The target is the chemotaxis protein CheW from Oceanobacillus.

Target sequence: MTQEQLTPERLEKTIIFDLNGSEYGLPVNFVESIETSLPITRVPHEKNYIKGVINLRGKIIPVIDLRIRLEEEPEHNKEEDQIIITKIDETQVGLIIDNANDVLDIPVDLLENPPETIGTVKKEYIHSIAHLDNRLIVLLDIYKLLNLEEIKTKELDDQ

Starting minibinder sequence: SERARRERRERRLRLNFKEELEYAKQENVALVLLRKGYTKEQAKEILKKVFPGEKLREEVVNDVYEEDYSDVELTDKQLDDYEEIIENN

Predicted starting complex, target first:
């Protein structure tokens, strides 16, 4: 039996999605929408994880394949992909995923430091992991994933 | 010219991730304009309007108008839809 926390509970509301059979999460506050069936206009690019652009209601948004960005094994047929539309500051990007299937409130005190690697995903793209309801959820670091510098004030700590 | 193309590819490989995302959007717009028959100079002016404050614009137009994009599939409907977006900015 787990005890309830004695301090004000801090929760990370998180979009849960699948990549190659594993569960991942991103904080909801970075997610504008989840789109299905949007055609991707393929453009040739040096980086194979940049797949092209989409037209989202009159906005041209670049999309990346998150499975390739995380250096997971290539998938052969991705015709039924979904796209998570993220916005951080003024940067919008679509993340191609297998399937977004849940939204969970994850208590912050359940977040653990990631191991050096999880499968083929390197620690640099991982913020934390969580074990919840017999699930292992890998929470991604959206700033590292998108190679964006954080401009926010320093994180609160006990220094 | 082969040297010039290699130098352009090398510059593109050095773009940071934010610049890569900007490049992808501008590349799409420039390609649409090319296929709709706009001149290189017209495309440069249009990208300045559509992407105010972004820095790559002229470089991307030069790249798109000078390199082979024949393997990129765009239907007539897609071209018309993108052109309408471009014109509404």
């Amino acid at each position: 039996m787990t005890q309830e926390q004695l301090t004000p509970e801090r929760l990370e509301k998180t979009i849960i999605f699948d990549l190659n059979g594993s569960e991942y999460g991103l904080p909801v506050n970075f997610v504008e929408s989840i789109e299905t069936s949007l055609p991707i206009t393929r453009v040739p690019h040096e980086k194979n994880y940049i797949k092209g652009v989409i037209n989202l209601r009159g906005k041209i948004i670049p999309v990346i394949d998150l499975r390739i960005r995380l250096e997971e094994e290539p998938e052969h047929n991705k015709e039924e992909d979904q796209i998570i539309i993220t916005k951080i500051d003024e940067t919008q990007v679509g993340l191609i995923i297998d399937n977004a299937n849940d939204v969970l409130d994850i208590p912050v005190d359940l977040l653990e430091n990631p191991p050096e690697t999880i499968g083929t995903v390197k620690k640099e793209y991982i913020h934390s992991i969580a074990h919840l309801d017999n699930r292992l959820i890998v929470l991604l670091d959206i700033y590292k994933l998108l190679n964006l510098e954080e401009i926010k004030t320093k994180e609160l700590d006990d220094q | 010219s082969e040297r010039a193309r290699r130098e352009r590819r090398e510059r593109r490989l050095r773009l940071n991730f934010k610049e890569e995302l900007e490049y992808a959007k501008q590349e799409n717009v420039a390609l649409v304009l090319l296929r709709k028959g706009y001149t290189k100079e017209q495309a440069k002016e249009i990208l300045k309007k559509v992407f105010p404050g972004e820095k790559l614009r002229e470089e991307v137009v030069n790249d798109v108008y000078e390199e082979d994009y024949s393997d990129v599939e765009l239907t007539d409907k897609q071209l018309d839809d993108y052109e309408e977006i471009i014109e509404n900015n």

All structures and binding outcomes here are computed predictions, and none has been measured in an experiment.

Is the binder's E20->S variant predicted to bind more tightly than the starting design, our first reference? No, less tightly. E20, in helix 2, forms a salt bridge with target K47, hydrogen-bonds to target H45 and rests against target I50. Serine is short and uncharged, so it probably cannot keep these contacts with the target's loop, and the variant cannot be placed reliably.

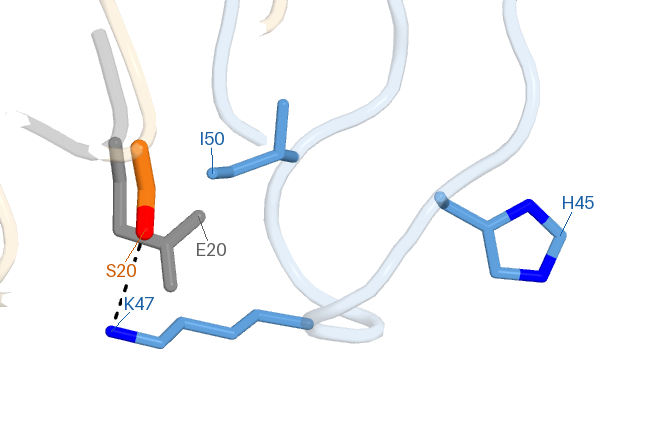
E20->S beside target H45, K47 and I50, with the old side chain gray, the new one orange and target residues blue. Here and below, any dashes link polar atoms that lie close in one sampled model; only those that persist from model to model count as bonds in the text.

What is the predicted verdict on R9->Y, E20->P and D71->Q together? Unfavorable: much weaker binding. R9, in helix 1, pairs with target E46, while the loop residue D71 has no lasting target contact. The variant has no dependable pose. It removes the charges that pair with target E46 and K47, and proline may distort helix 2, but this trial cannot apportion the blame.

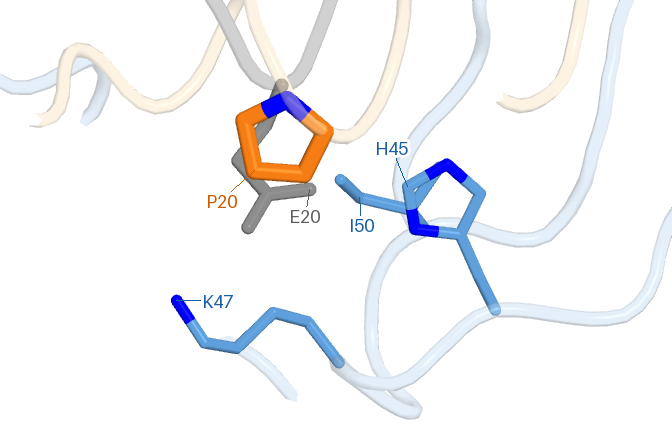
E20->P near target H45, K47 and I50, with the variant overlaid on the reference pose.

Might R9->V, K18->L and L74->H together be expected to make binding poorer? No, it should be similar. V9 gives up the salt bridge to target E46. In helix 2, K18 only grazes target T91, whereas L18 settles against the hydrophobic target residues L148 and I151. In a binder loop, H74 touches target T41 as L74 does. Binder F17 and L21 also gain contacts with target R69 and I50, respectively. Gains and losses may cancel, and the reference stays.

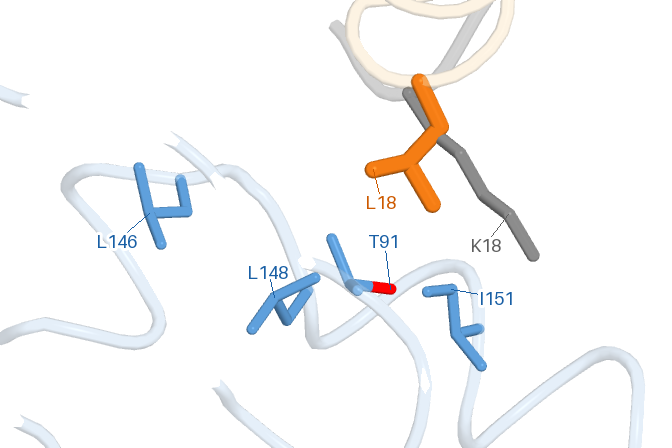
K18->L with target T91, L146, L148 and I151.

Would leaving K25->Q out of the panel mean missing a better binder? No, predicted binding declines. K25, in helix 2, lies against target I60 and P62, presumably using the hydrocarbon part of its side chain. Glutamine would bring a polar amide toward that nonpolar strand surface, but with no reliable pose for the variant, the cause is uncertain.

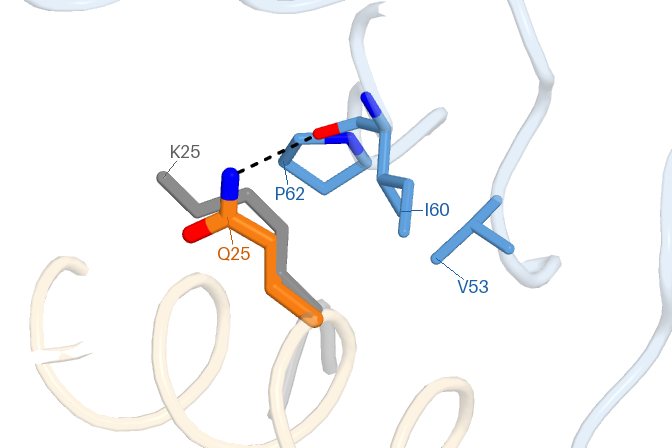
K25->Q with target V53, I60 and P62.

Does the Y82->A variant bind more tightly than the reference in the model? No, far less tightly. Y82, in helix 5, hydrogen-bonds to target T41 and fits against target T41, N55 and I60. Alanine has neither the ring nor the hydroxyl, which likely explains why no convincing complex emerges.

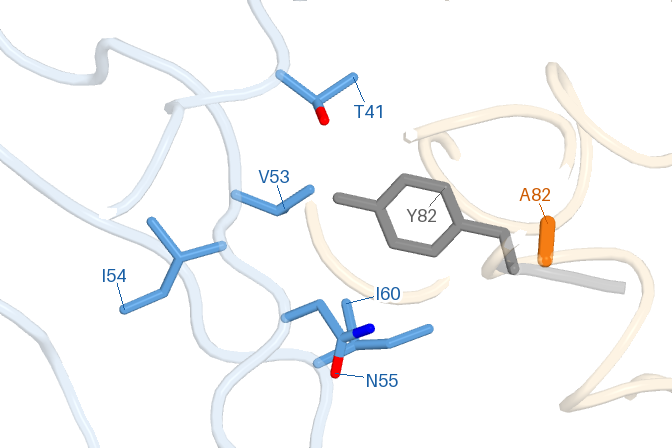
Y82->A near target T41, V53, N55 and I60, with the variant overlaid on the reference pose.

What is the computed verdict on N16->S, I85->T and N89->Q together? Favorable: stronger binding. In helix 5, T85 keeps the contacts of I85 with target N55, G58 and I60 and adds a hydrogen bond to N55. Threonine is branched like isoleucine, and its hydroxyl seems to suit this partly polar patch. The loop residues N16 and N89 have no lasting contacts, but S16 brushes target E150 and the longer Q89 hydrogen-bonds to the backbone of target G58. Binder R12 also gains a hydrogen bond to target H45. No single change can take the credit, and all three enter the new reference.

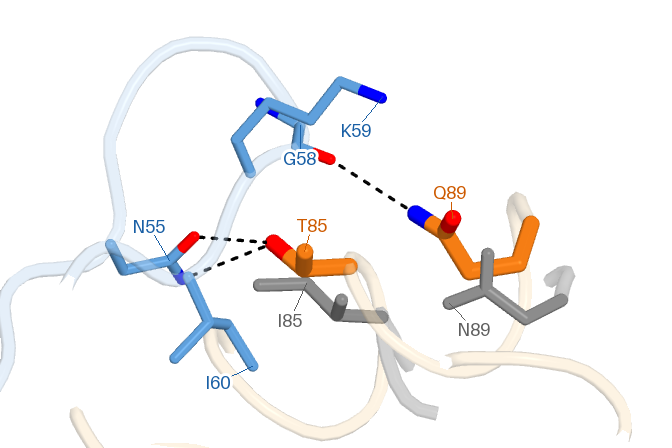
I85->T and N89->Q with target N55, G58, K59 and I60.

Might E20->S, made on this new reference, be expected to bind more poorly? Yes, much poorer binding is expected. Here E20 only lightly touches target H45 and I50, yet replacing it shifts the binder to a different pose, where S20 grazes target V103. Glutamate may help set the binder's orientation more than those light contacts suggest.

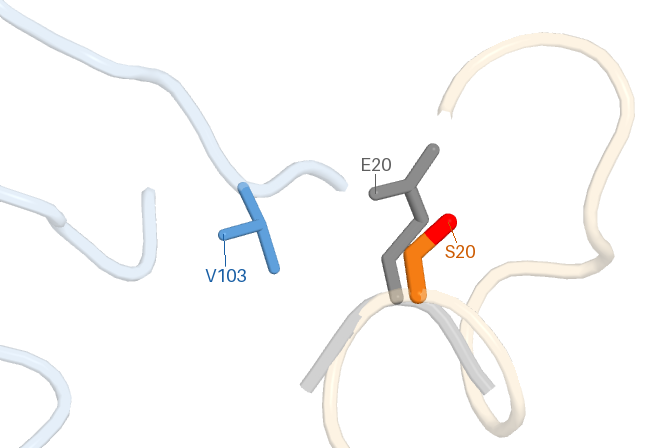
E20->S near target V103, with the reference binder overlaid on the new pose.

Would dropping Y69->Q mean overlooking a better binder? No, predicted binding falls sharply. Y69, in a binder loop, leans on target P44. Aromatic rings stack well against proline, and glutamine probably cannot replace that broad face. The variant's placement becomes uncertain.

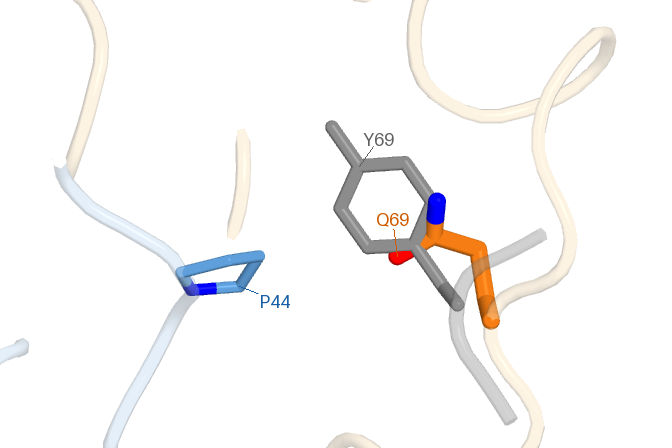
Y69->Q near target P44, with the variant overlaid on the reference pose.

Is the K25->S variant predicted to bind more tightly than the reference? No, about as tightly, so it is not kept. Lysine's contact with target I60 and P62 gives way to glancing contacts with target V53, I60, I61 and P62, and binder R9 loses its salt bridge to target E46. Lysine is therefore not essential here. The contacts do not explain why serine is tolerated while glutamine, tried on the starting design, is not.

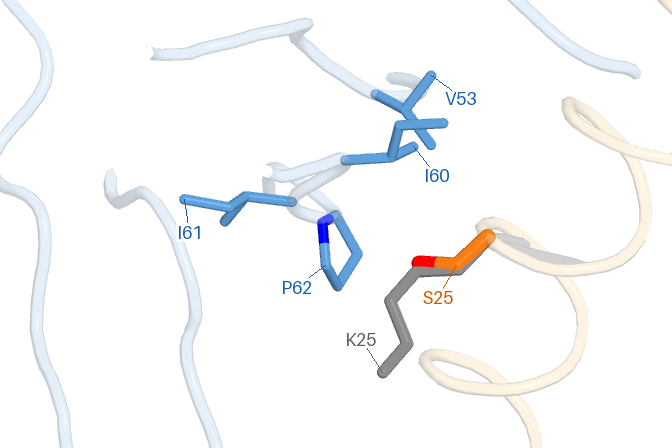
K25->S with target V53, I60, I61 and P62.

What is the modelled verdict on R12->Q? Indifferent: no real change in binding. R12, in helix 1, hydrogen-bonds to target H45 and the backbone of target P44, whereas Q12 simply rests against target E46. Those bonds apparently add little, perhaps because water competes for them. The reference keeps R12.

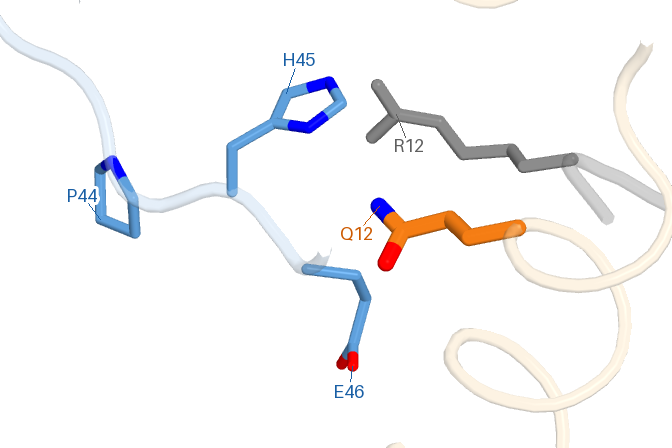
R12->Q with target P44, H45 and E46.

Might the L21->R variant be expected to bind more poorly? Yes, far more poorly. L21, in helix 2, sits against target P62 on a largely hydrophobic surface. Arginine would push a long, charged side chain into that patch, a plausible reason why the model finds no trustworthy pose.

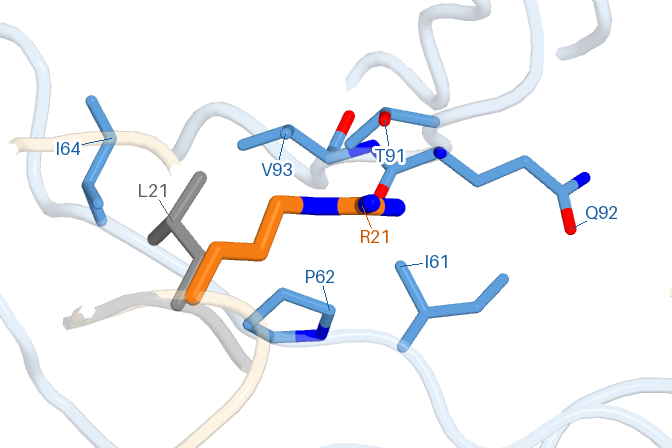
L21->R near target I61, P62, I64 and V93, with the variant overlaid on the reference pose.

Would setting V72->A aside mean losing a better binder? No, binding is predicted to weaken greatly. V72 shares a binder loop with Y69 and also touches target P44. Alanine is nonpolar too, but probably too small to cover the proline or support the loop, and the variant does not dock convincingly.

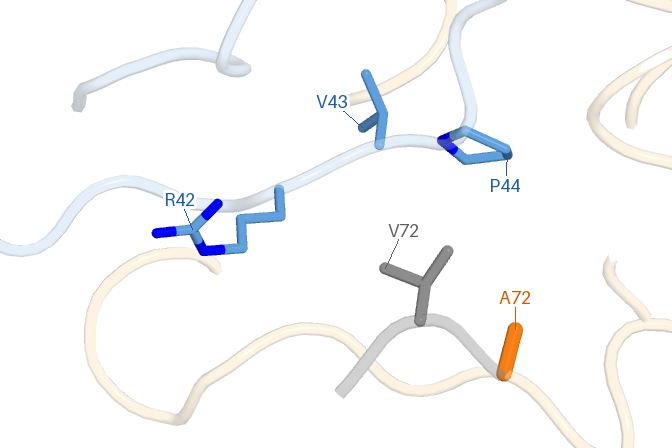
V72->A near target R42, V43 and P44, with the variant overlaid on the reference pose.

Does the Y82->N variant bind more tightly than the reference in the prediction? No, far less tightly. Y82 now hydrogen-bonds to target T41 and nestles against target T41, V53, N55 and I60. Asparagine can form hydrogen bonds, yet like alanine it yields no reliable pose. Both results suggest that this site needs tyrosine's reach and bulk.

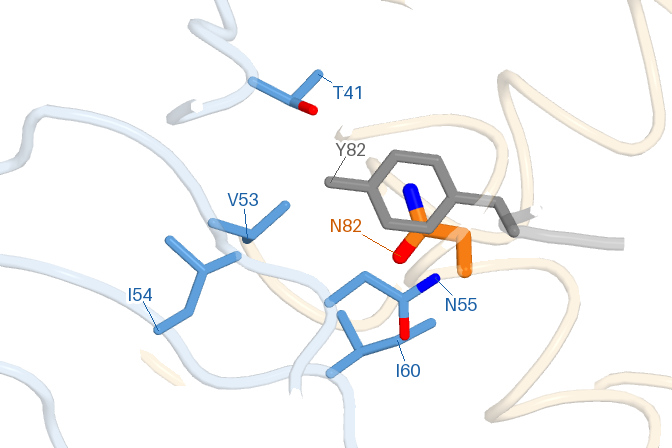
Y82->N near target T41, V53, N55 and I60, with the variant overlaid on the reference pose.

What is the predicted verdict on E27->Q? Favorable: stronger binding. E27, in helix 2, only skims target V43, P44 and H45. Q27 sits against V43 and hydrogen-bonds to H45 and the backbone of P44. Its amide can donate a hydrogen bond to a backbone carbonyl, which a charged glutamate cannot, and is probably easier to bury beside valine. Binder Y69 and V72 also reach target V43, while binder R12 loses its bond to target H45. This variant becomes the reference.

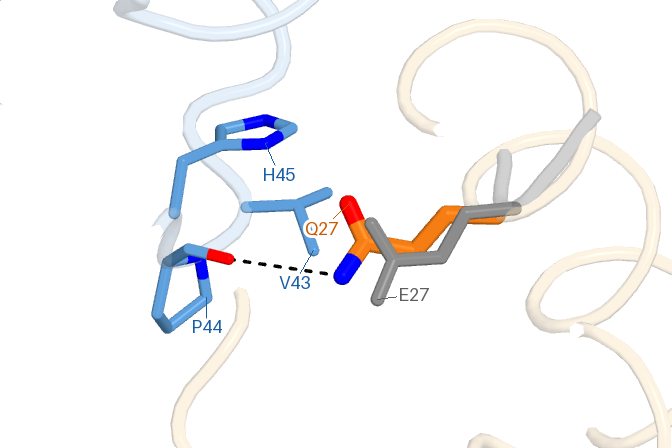
E27->Q with target V43, P44 and H45.

Might E20->L be expected to make binding poorer? Yes, much poorer. In this reference, E20 lies against target K47 and I50 and forms a salt bridge with K47. Leucine offers bulk but no charge, and the variant has no dependable pose. Taken with the serine results, this suggests that the position needs glutamate's carboxylate as well as its length.

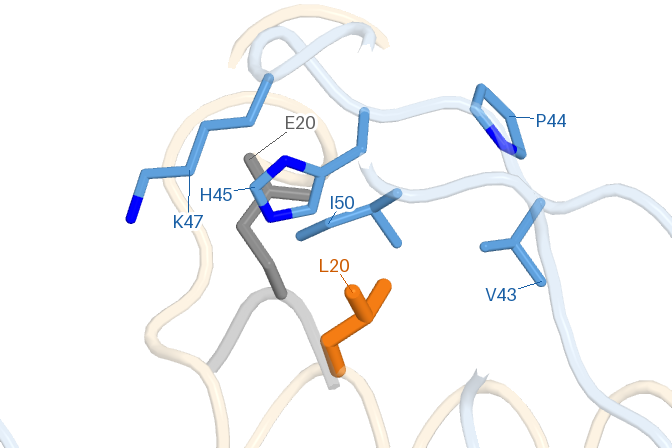
E20->L near target V43, P44, H45, K47 and I50.

Would omitting N28->I mean missing a better binder? Yes, it is predicted to bind better. N28, in helix 2, touches target V53, while I28 reaches target T41, V43 and V53. A branched hydrocarbon likely suits this mostly nonpolar patch better than an amide does. Binder Y69 and V72 lose their contacts with target V43, but the change is kept.

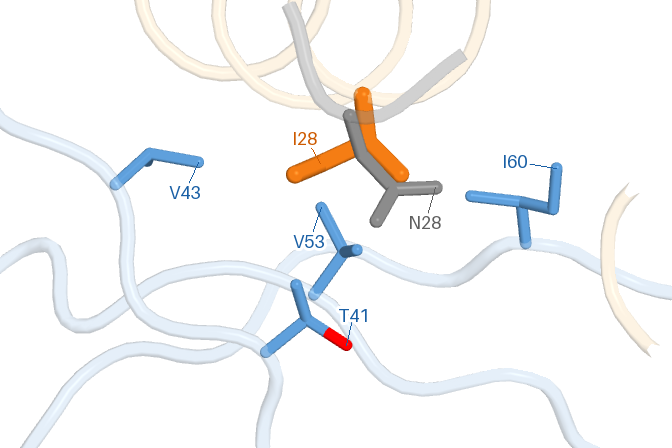
N28->I with target T41, V43, V53 and I60.

The best design overall carries N16->S, E27->Q, N28->I, I85->T and N89->Q. It has a confidently modelled interface and is predicted to bind far better than the starting design.

Final sequence: SERARRERRERRLRLSFKEELEYAKQQIVALVLLRKGYTKEQAKEILKKVFPGEKLREEVVNDVYEEDYSDVELTDKQLDDYEETIENQ

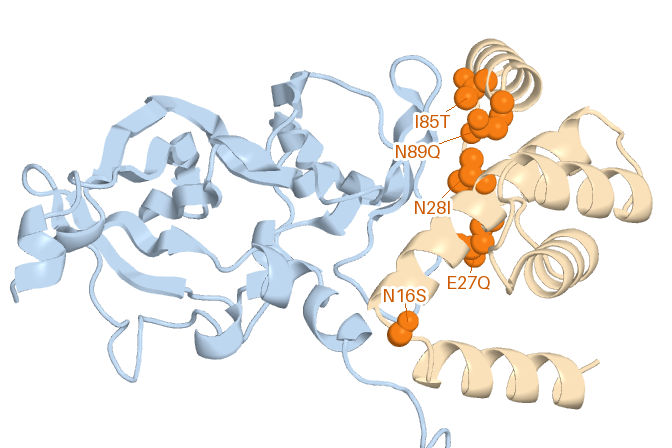
The final complex, with the target pale blue, the binder pale orange and side chains that differ from the start as orange spheres.

Against CheW, the predictions favor nonpolar side chains along binder helix 2: leucine at 21 on target P62, and isoleucine at 28 among target T41, V43 and V53. Binder F17 contacts target Y49, I64, R69, L146 and N147, though it is never varied. The predictions also favor tyrosine at binder position 82, between target T41 and I60, and tyrosine at 69 and valine at 72 near target P44.

The favored polar residues are glutamate at binder position 20, facing target K47, and neutral glutamine at 27, beside target V43, although the glutamine's hydrogen bonds are not evident in the final model. Threonine at 85 bonds to target N55, but its benefit is seen only in combination with other changes. Binder position 12 tolerates glutamine, and position 25 tolerates serine but fares worse with glutamine. The predictions argue against replacing E20, putting arginine at 21, or shrinking Y69, V72 or Y82.